The target is a DUF5655 domain-containing protein from an unclassified Cenarchaeum.

Target sequence: MNSFELFRSRCDSKAQVHIDRTRRFCLSLGDSVVESVRAHRIVYGKGMTMRWFVDVCPGEDSTTIKIQQGRRDEPLIVVIPYKDDISAVFPQIKTAYCTLH

Starting nanobody (VHH), numbered sequentially along the chain: EVQLVESGGGVVQPGGSLRLSCAASGSTSSIDVMYWYRQAAGIERELIATITYNGFPMYVDSVKGRFTISRDNSENTMYLQMNSLRAEDTGLYYCAANVWGGPSEKEYWGQGTLVTVSS

Modelled complex:
């Protein structure tokens, strides 16, 4: 079982919907997208330098999404309750990916 | 603060092998992505291999198939196994690490270990 499948297996079904949809979207952005699975979150970065653009952290009642705004800026933090559609944040993720050099 | 110390460099004949180590100390729990760079005389430092926290490796084409990056998070050590060495692999090899970060990512560098490939 790969790192994502192990992480996913520890999530409840509501969190699984959020992380599955976000993963599909992030990987679709381009061939240079790299997934780094941590203990409590999944980080997506770009290229060999693995410059991160989004951090996906499922919690008890919601998923917390951190989106890179620049190397010197604080990340944008968006909290998406499980009853809500995680795709609402995807345009901002795409902008971060496209802005990242 | 994180300190990185490379070891394992030396002199080897073409076709030979070396294993480099990079030991991390200090605030090591914050270390995320780790890298190997190399620098030949008169050339800019070149990224050659990257490894993510969960062990996913990435390589530049010139070393792919010959070099293997790995890491042991319980020992805070990263390795570079170098096989089928060529003269053009000669250089100073640096390990580097990114700390998981907010707005200003911080990179730490080792001092380098010399690899010489010559007959």
């Amino acid at each position: 079982m790969n790192s994502f499948e192990l992480f996913r297996s520890r999530c409840d079904s509501k969190a699984q919907v959020h992380i599955d949809r976000t993963r599909r979207f992030c990987l679709s952005l381009g061939d240079s997208v790299v997934e780094s699975v941590r203990a409590h979150r999944i980080v997506y970065g770009k290229g060999m330098t693995m410059r991160w653009f989004v951090d996906v952290c499922p919690g008890e009642d919601s998923t917390t999404i951190k989106i890179q705004q620049g190397r010197r800026d604080e990340p944008l933090i968006v909290v998406i309750p499980y009853k809500d559609d995680i795709s609402a944040v995807f345009p901002q993720i795409k902008t971060a990916y496209c802005t990242l050099h | 603060e994180v300190q990185l110390v490379e070891s394992g460099g030396g002199v080897v004949q073409p076709g030979g092998s070396l294993r480099l180590s990079c030991a991390a100390s200090g605030s090591t729990s914050s270390i995320d992505v780790m890298y190997w760079y190399r620098q030949a005389a008169g050339i800019e430092r070149e990224l050659i291999a990257t490894i993510t926290y969960n062990g996913f490796p990435m390589y530049v084409d010139s070393v792919k198939g010959r070099f293997t990056i790995s890491r042991d998070n319980s020992e805070n050590t990263m390795y570079l196994q170098m096989n089928s060495l060529r003269a053009e692999d000669t250089g100073l090899y640096y390990c580097a690490a990114n700390v998981w970060g907010g707005p200003s990512e911080k990179e730490y560098w080792g001092q380098g270990t010399l690899v010489t490939v010559s007959s």

All structures and outcomes described here are computed predictions, not laboratory measurements.

Trial 1 combines Y53H, Y59V and N98E. In the binder's CDR2, Tyr53 lies against target Arg38 and Tyr59 grazes target Met48, while Asn98 in CDR3 has no steady partner. Relative to the starting design, these substitutions are predicted to make a far poorer binder. No reliable binding arrangement emerges, and the loss cannot be assigned to any one change. The starting design remains the best so far.

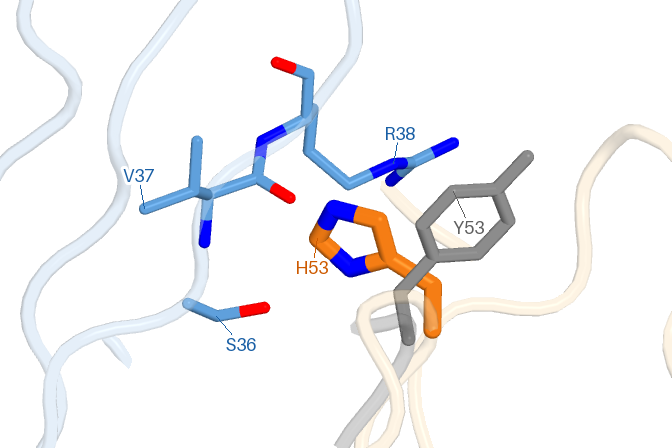
Y53H, overlaid on the earlier design's pose, with the old side chain in gray, the new one in orange and target Ser36, Val37 and Arg38 in blue. The close-ups each come from a single predicted structure, whose polar contacts are dashed; only those that persist from model to model count as bonds in the text.

Trial 2 makes the single substitution N98D, at the CDR3 asparagine that has no lasting contact with the target. When it is introduced, predicted binding declines. The variant cannot be placed with confidence and is set aside. Because aspartate is close to asparagine in size, its negative charge or its inability to donate a hydrogen bond is the likelier cause.

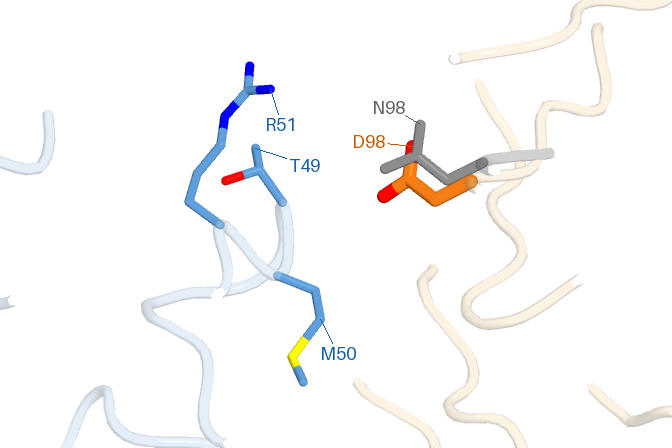
N98D with target Thr49, Met50 and Arg51.

Trial 3, Y53G, removes the binder side chain that rests on target Arg38. Compared with the best design so far, the variant shows a loss of predicted affinity and is dropped. Its placement is uncertain, but an aromatic ring can stack against arginine's flat, charged end, and glycine plausibly gives up that support.

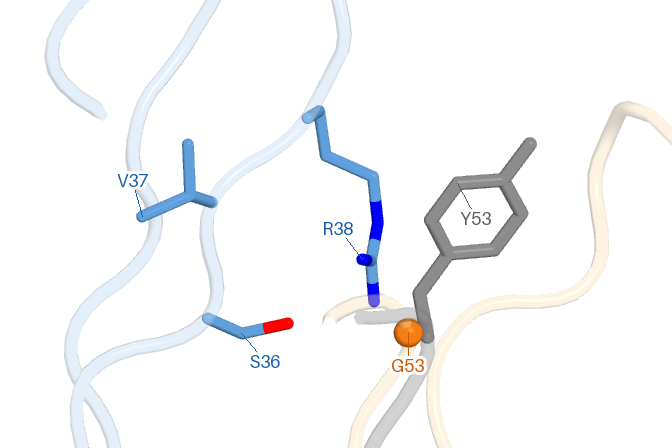
Y53G with target Ser36, Val37 and Arg38.

Trial 4, Y53E, replaces the same ring beside target Arg38 with an acidic side chain. When it is applied, contact with the target is expected to weaken greatly, so tyrosine stays. Glutamate could in principle pair with arginine, yet no dependable complex is modelled. Opposite charge appears to be no replacement for the ring's broad surface.

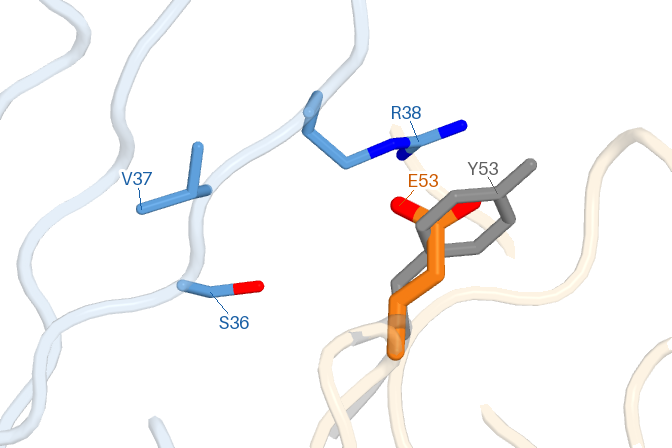
Y53E with target Ser36, Val37 and Arg38.

Trial 5 combines M58F and Y59W in CDR2 with P103K in CDR3. Binder Met58 nestles against target Val34 and Met48, whereas Tyr59 and Pro103 only brush target Met48 and Arg71, respectively. The set makes a much poorer predicted binder and is discarded. A rigid phenyl ring may fit less well than flexible methionine, but without a trustworthy structure the three effects cannot be separated.

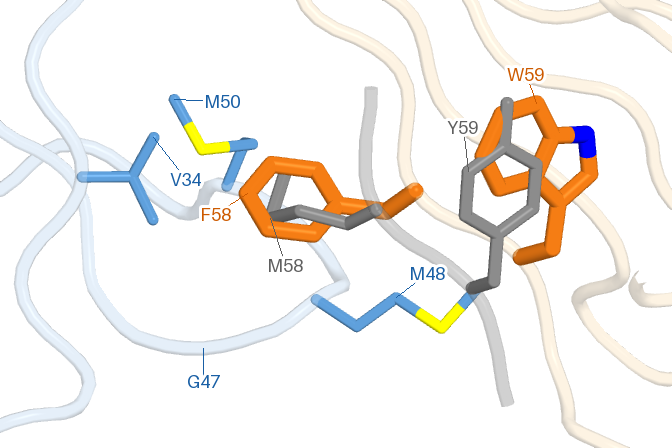
M58F and Y59W with target Val34, Gly47, Met48 and Met50.

Trial 6, Y53Q, puts a neutral amide where the binder's ring meets target Arg38. When it enters the best design so far, computed binding declines sharply, and it is not kept. The new contacts are unresolved. Since glutamine and glutamate both fare badly, charge is probably not the main issue. Both cost more than glycine, so a flexible polar chain may carry a penalty beyond loss of the ring.

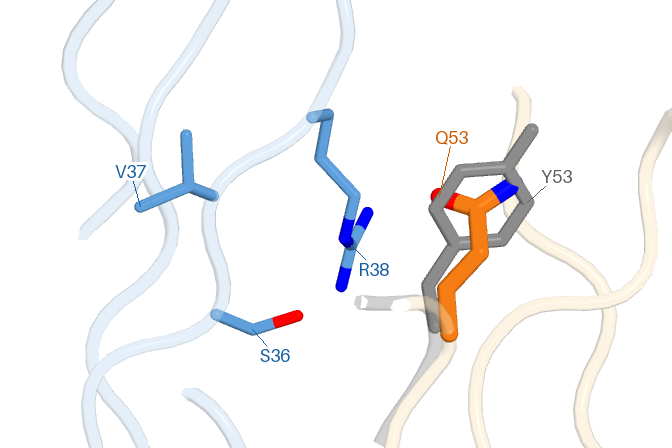
Y53Q with target Ser36, Val37 and Arg38.

Trial 7 changes all three CDRs with S29D, T52Q and P103W. Binder Thr52 sits against target Ser36, while Ser29 and Pro103 lightly touch target Arg38 and Arg71, respectively. The variant shows lower predicted affinity than the best design so far and is left behind. It has no well-defined position on the target. Crowding by the larger glutamine or tryptophan is possible, though neither is tested alone.

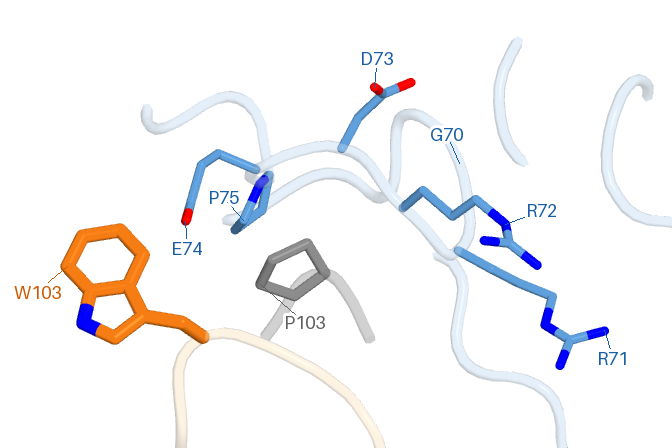
P103W, overlaid on the earlier design's pose, with the target loop from Gly70 to Pro75.

Trial 8, S104P, alters a CDR3 serine whose backbone forms a hydrogen bond with the backbone of target Arg71. With this substitution, binding is expected to weaken, and serine is retained. The modelled complex is too uncertain to show why. Proline lacks an amide hydrogen and restricts backbone shape, either of which could disrupt that pairing.

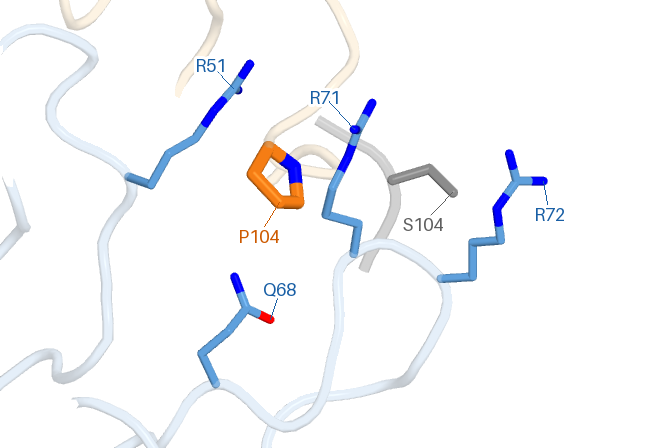
S104P, overlaid on the earlier design's pose, with target Arg51, Gln68, Arg71 and Arg72.

Trial 9 combines D32N, Y53R and P103D. Asp32 in CDR1 makes glancing contact with target Ser36 and Arg38, Tyr53 leans on that arginine, and Pro103 skims target Arg71. Together they make a far poorer binder in the prediction, with no reliable placement, and none is kept. Removing an acid and adding a base near target Arg38 could create repulsion, although the trial does not isolate that effect.

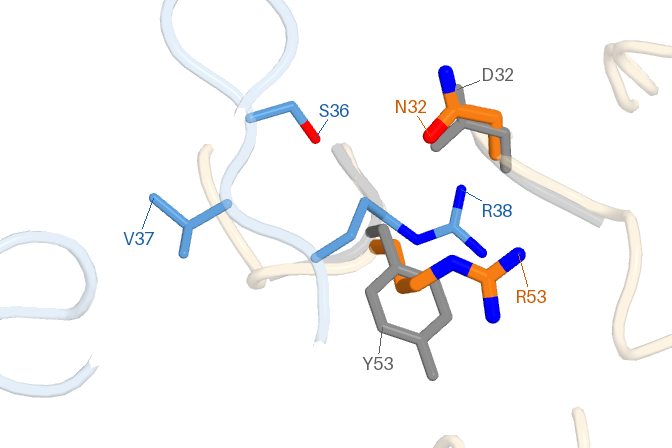
D32N and Y53R, overlaid on the earlier design's pose, with target Ser36, Val37 and Arg38.

Trial 10 brings together S29R, Y53T and S104R. Binder Ser29 grazes target Arg38, Tyr53 presses against it, and Ser104 pairs with the backbone of target Arg71. When these are introduced, predicted binding declines, and the starting design stays in place. The contacts cannot be read with confidence. Loss of the ring may contribute, as may the two arginines added near positive target residues.

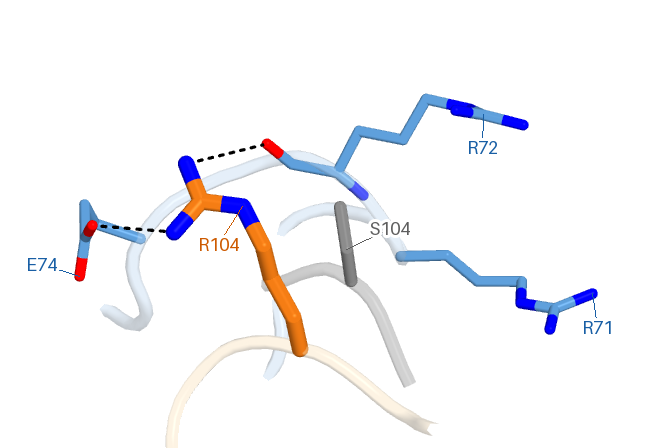
S104R with target Arg71, Arg72 and Glu74.

Trial 11 makes N54D in CDR2. Binder Asn54 lies against target Ser3, in a helix, and Val37, in a strand, forming hydrogen bonds to the serine and to the valine's backbone. In comparison with the best design so far, the variant shows a large gain in predicted affinity, and N54D is carried forward.

Asp54 keeps the same contacts, and the backbone of binder Ile31 gains a hydrogen bond to target Arg38. A charged carboxylate probably accepts stronger hydrogen bonds than the amide it replaces, and may also suit the nearby arginine, all with almost no change in shape.

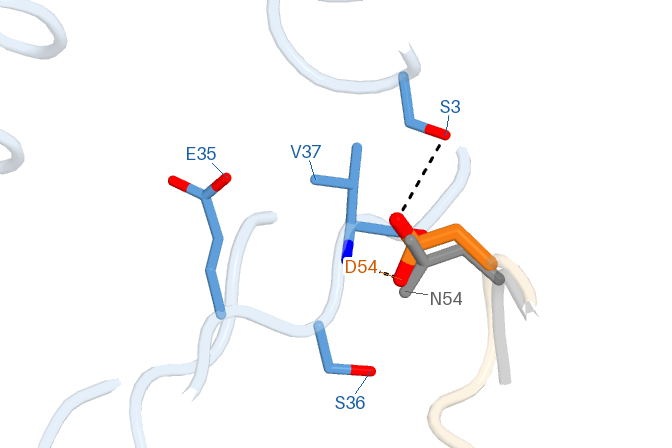
N54D with target Ser3, Glu35, Ser36 and Val37.

Trial 12 adds N98K to the N54D design, in which binder Asn98 just reaches target Met50. When it is applied, contact with the target is expected to strengthen, and this variant becomes the best design so far.

Lys98 forms a hydrogen bond to the backbone of target Thr49. Its long side chain and terminal amine can plausibly reach a carbonyl that asparagine misses and aspartate cannot donate to. The gain comes even though target Arg38 loses its hydrogen bond with binder Ile31 and a salt bridge with binder Asp32.

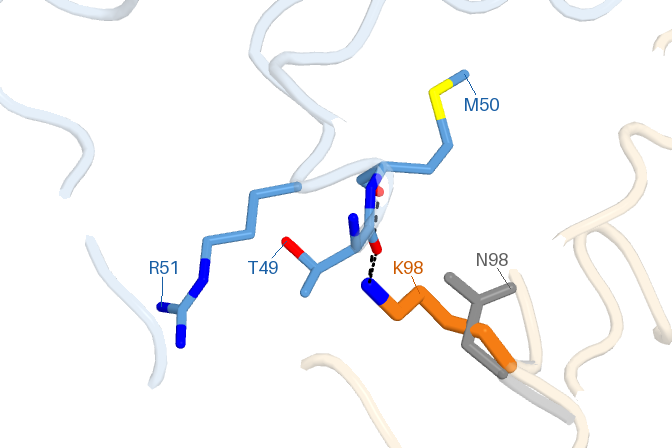
N98K with target Thr49, Met50 and Arg51.

Trial 13, V33Y, enlarges a CDR1 residue that sits against target Met50. Relative to the best design so far, it is predicted to make a much poorer binder, so valine stays. Tyr33 touches target Ser36 as well as Met50, and binder Ile31 and Asp32 regain their bonds to target Arg38. However, binder Trp100 loses its packing against target Trp52. The bulky ring may disturb the neighboring hydrophobic fit at a cost that the added contacts do not repay.

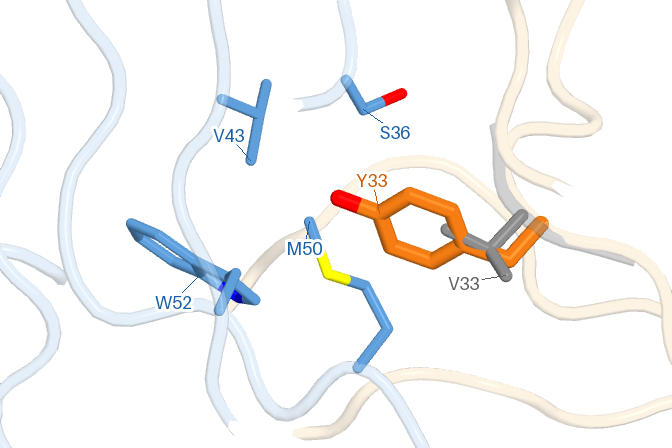
V33Y with target Ser36, Val43, Met50 and Trp52.

Trial 14 changes CDR1 with I31L, D32S and Y35R. Binder Ile31 brushes target Arg38, Asp32 forms a hydrogen bond to target Ser36, and Tyr35 rests on target Thr49 and bonds to its backbone. With all three introduced, computed binding declines steeply, and the set is rejected. No convincing complex is available to explain this. One possibility is that Arg35 brings unfavorable positive charge near binder Lys98, which also reaches target Thr49.

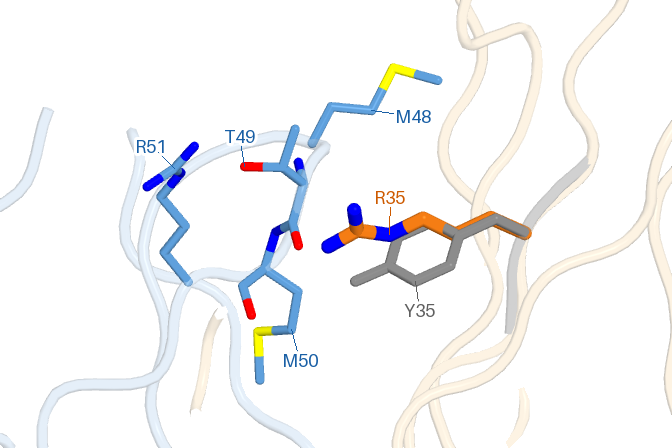
Y35R, overlaid on the earlier design's pose, with target Met48, Thr49, Met50 and Arg51.

Trial 15 combines V33M, Y53N and E105D. Binder Val33, Tyr53 and Glu105 lie against target Met50, Arg38 and Trp52, respectively, and the Tyr53 backbone bonds to target Ser36. The variant shows a large loss of predicted affinity against the best design so far and is not retained.

Met33 and Asn53 keep their packing partners, but the backbone bond to target Ser36 disappears. Asp105 has no steady contact, and framework Leu47 loses its packing against target Thr49. The shorter side chains at 53 and 105 may both contribute, though an effect of the larger Met33 cannot be excluded.

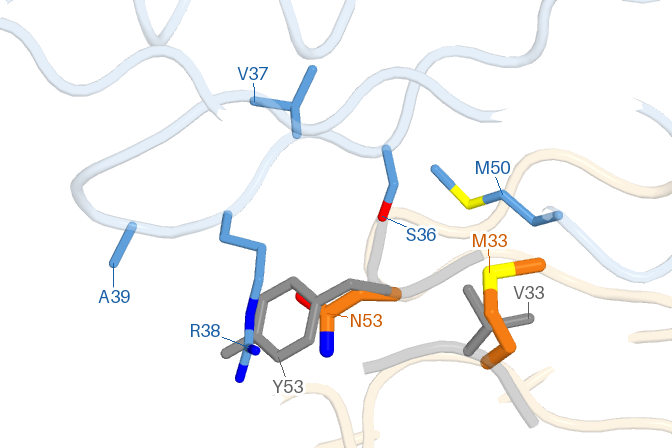
Y53N and V33M with target Ser36, Val37, Arg38, Ala39 and Met50.

Trial 16 combines Y35E, W100F and S104G. Binder Tyr35 contacts target Thr49 and bonds to its backbone, Trp100 lies against target Val43 and Trp52, and Ser104 now only grazes target Arg71. When the set is applied, binding is expected to strengthen, and all three substitutions are carried forward.

Glu35 gives up the hydrogen bond and hardly meets target Thr49, while Phe100 keeps both hydrophobic partners and adds target Met50. The Gly104 backbone bonds to target Trp52 and Gln68 and to the backbone of Gly70. Binder Ile31 and Asp32 recover their bonds to target Arg38, and Glu105 settles against target Arg51. A smaller ring and a flexible glycine may let CDR3 sit closer, but no single substitution can be given the credit.

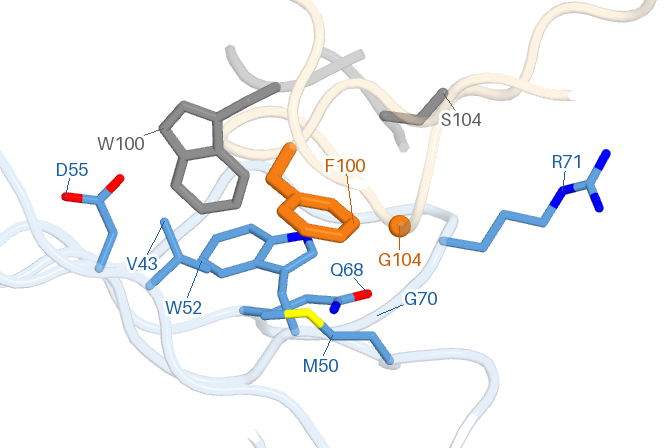
W100F and S104G with target Val43, Met50, Trp52, Gln68, Gly70 and Arg71.

Trial 17 combines D32N, Y53N and E105D. Binder Asp32 has a salt bridge to target Arg38, Tyr53 lies against that arginine, and both form hydrogen bonds to target Ser36. Binder Glu105 rests on target Arg51 and Trp52 and bonds to Gln68 and the Trp52 backbone. Relative to the best design so far, the set makes a far poorer predicted binder and is discarded. Its placement is unreliable, but it removes a charge, a ring and some side-chain reach from well-connected positions, any of which could matter.

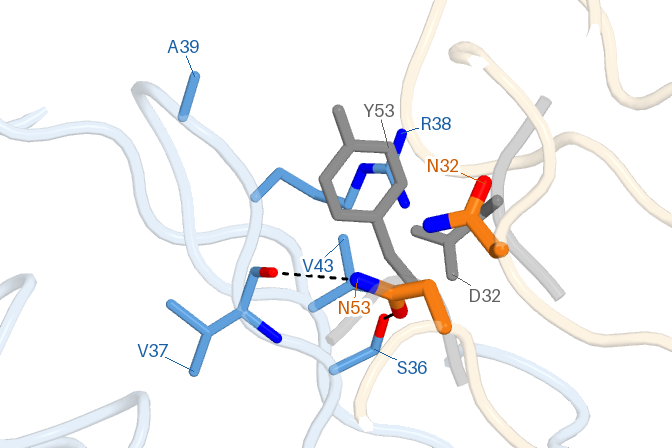
Y53N and D32N with target Ser36, Val37, Arg38, Ala39 and Val43.

The best design overall is the variant from trial 16, which carries Y35E, N54D, N98K, W100F and S104G. It is predicted to bind far better than the starting design, and its interface is modelled with confidence.

Final sequence: EVQLVESGGGVVQPGGSLRLSCAASGSTSSIDVMEWYRQAAGIERELIATITYDGFPMYVDSVKGRFTISRDNSENTMYLQMNSLRAEDTGLYYCAAKVFGGPGEKEYWGQGTLVTVSS

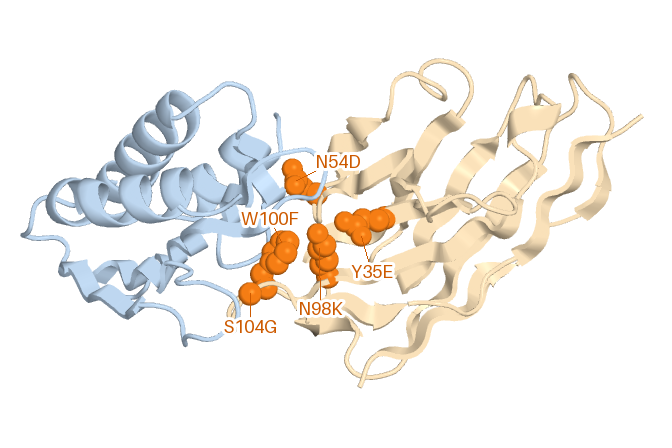
The final complex, with the target in pale blue, the binder in pale orange and the side chains that differ from the start as orange spheres.

Around target Ser36, Val37, Arg38 and the nearby Ser3, the predictions favor acidic side chains together with an aromatic ring. Binder Asp54, which bonds to target Ser3 and the Val37 backbone, gives the largest predicted gain. Binder Tyr53 covers target Arg38, and every variant that replaces it ranks lower. Binder Asp32 supplies a salt bridge to the same arginine, although its value is never tested alone.

Along the target stretch from Met48 to Trp52, the predictions favor a close hydrophobic fit and hydrogen bonds to the backbone. Binder Leu47, Met58 and Val60 gather around target Met48, while Thr50 bonds to its backbone. A compact Val33 meets target Met50, an aromatic residue at binder position 100 covers target Val43 and Trp52, and a long donor, Lys98, reaches the backbone of target Thr49. Toward target Gln68 and Gly70, the favored design uses a flexible Gly104 and a full-length Glu105, though support for these, as for Glu35 and Phe100, comes only from combined substitutions.

The predictions argue against removing the binder's Tyr53, or placing a bulky ring at 33, an acid at 98 or proline at 104. More tentatively, they disfavor arginine at 35 and a shortened acid at 105.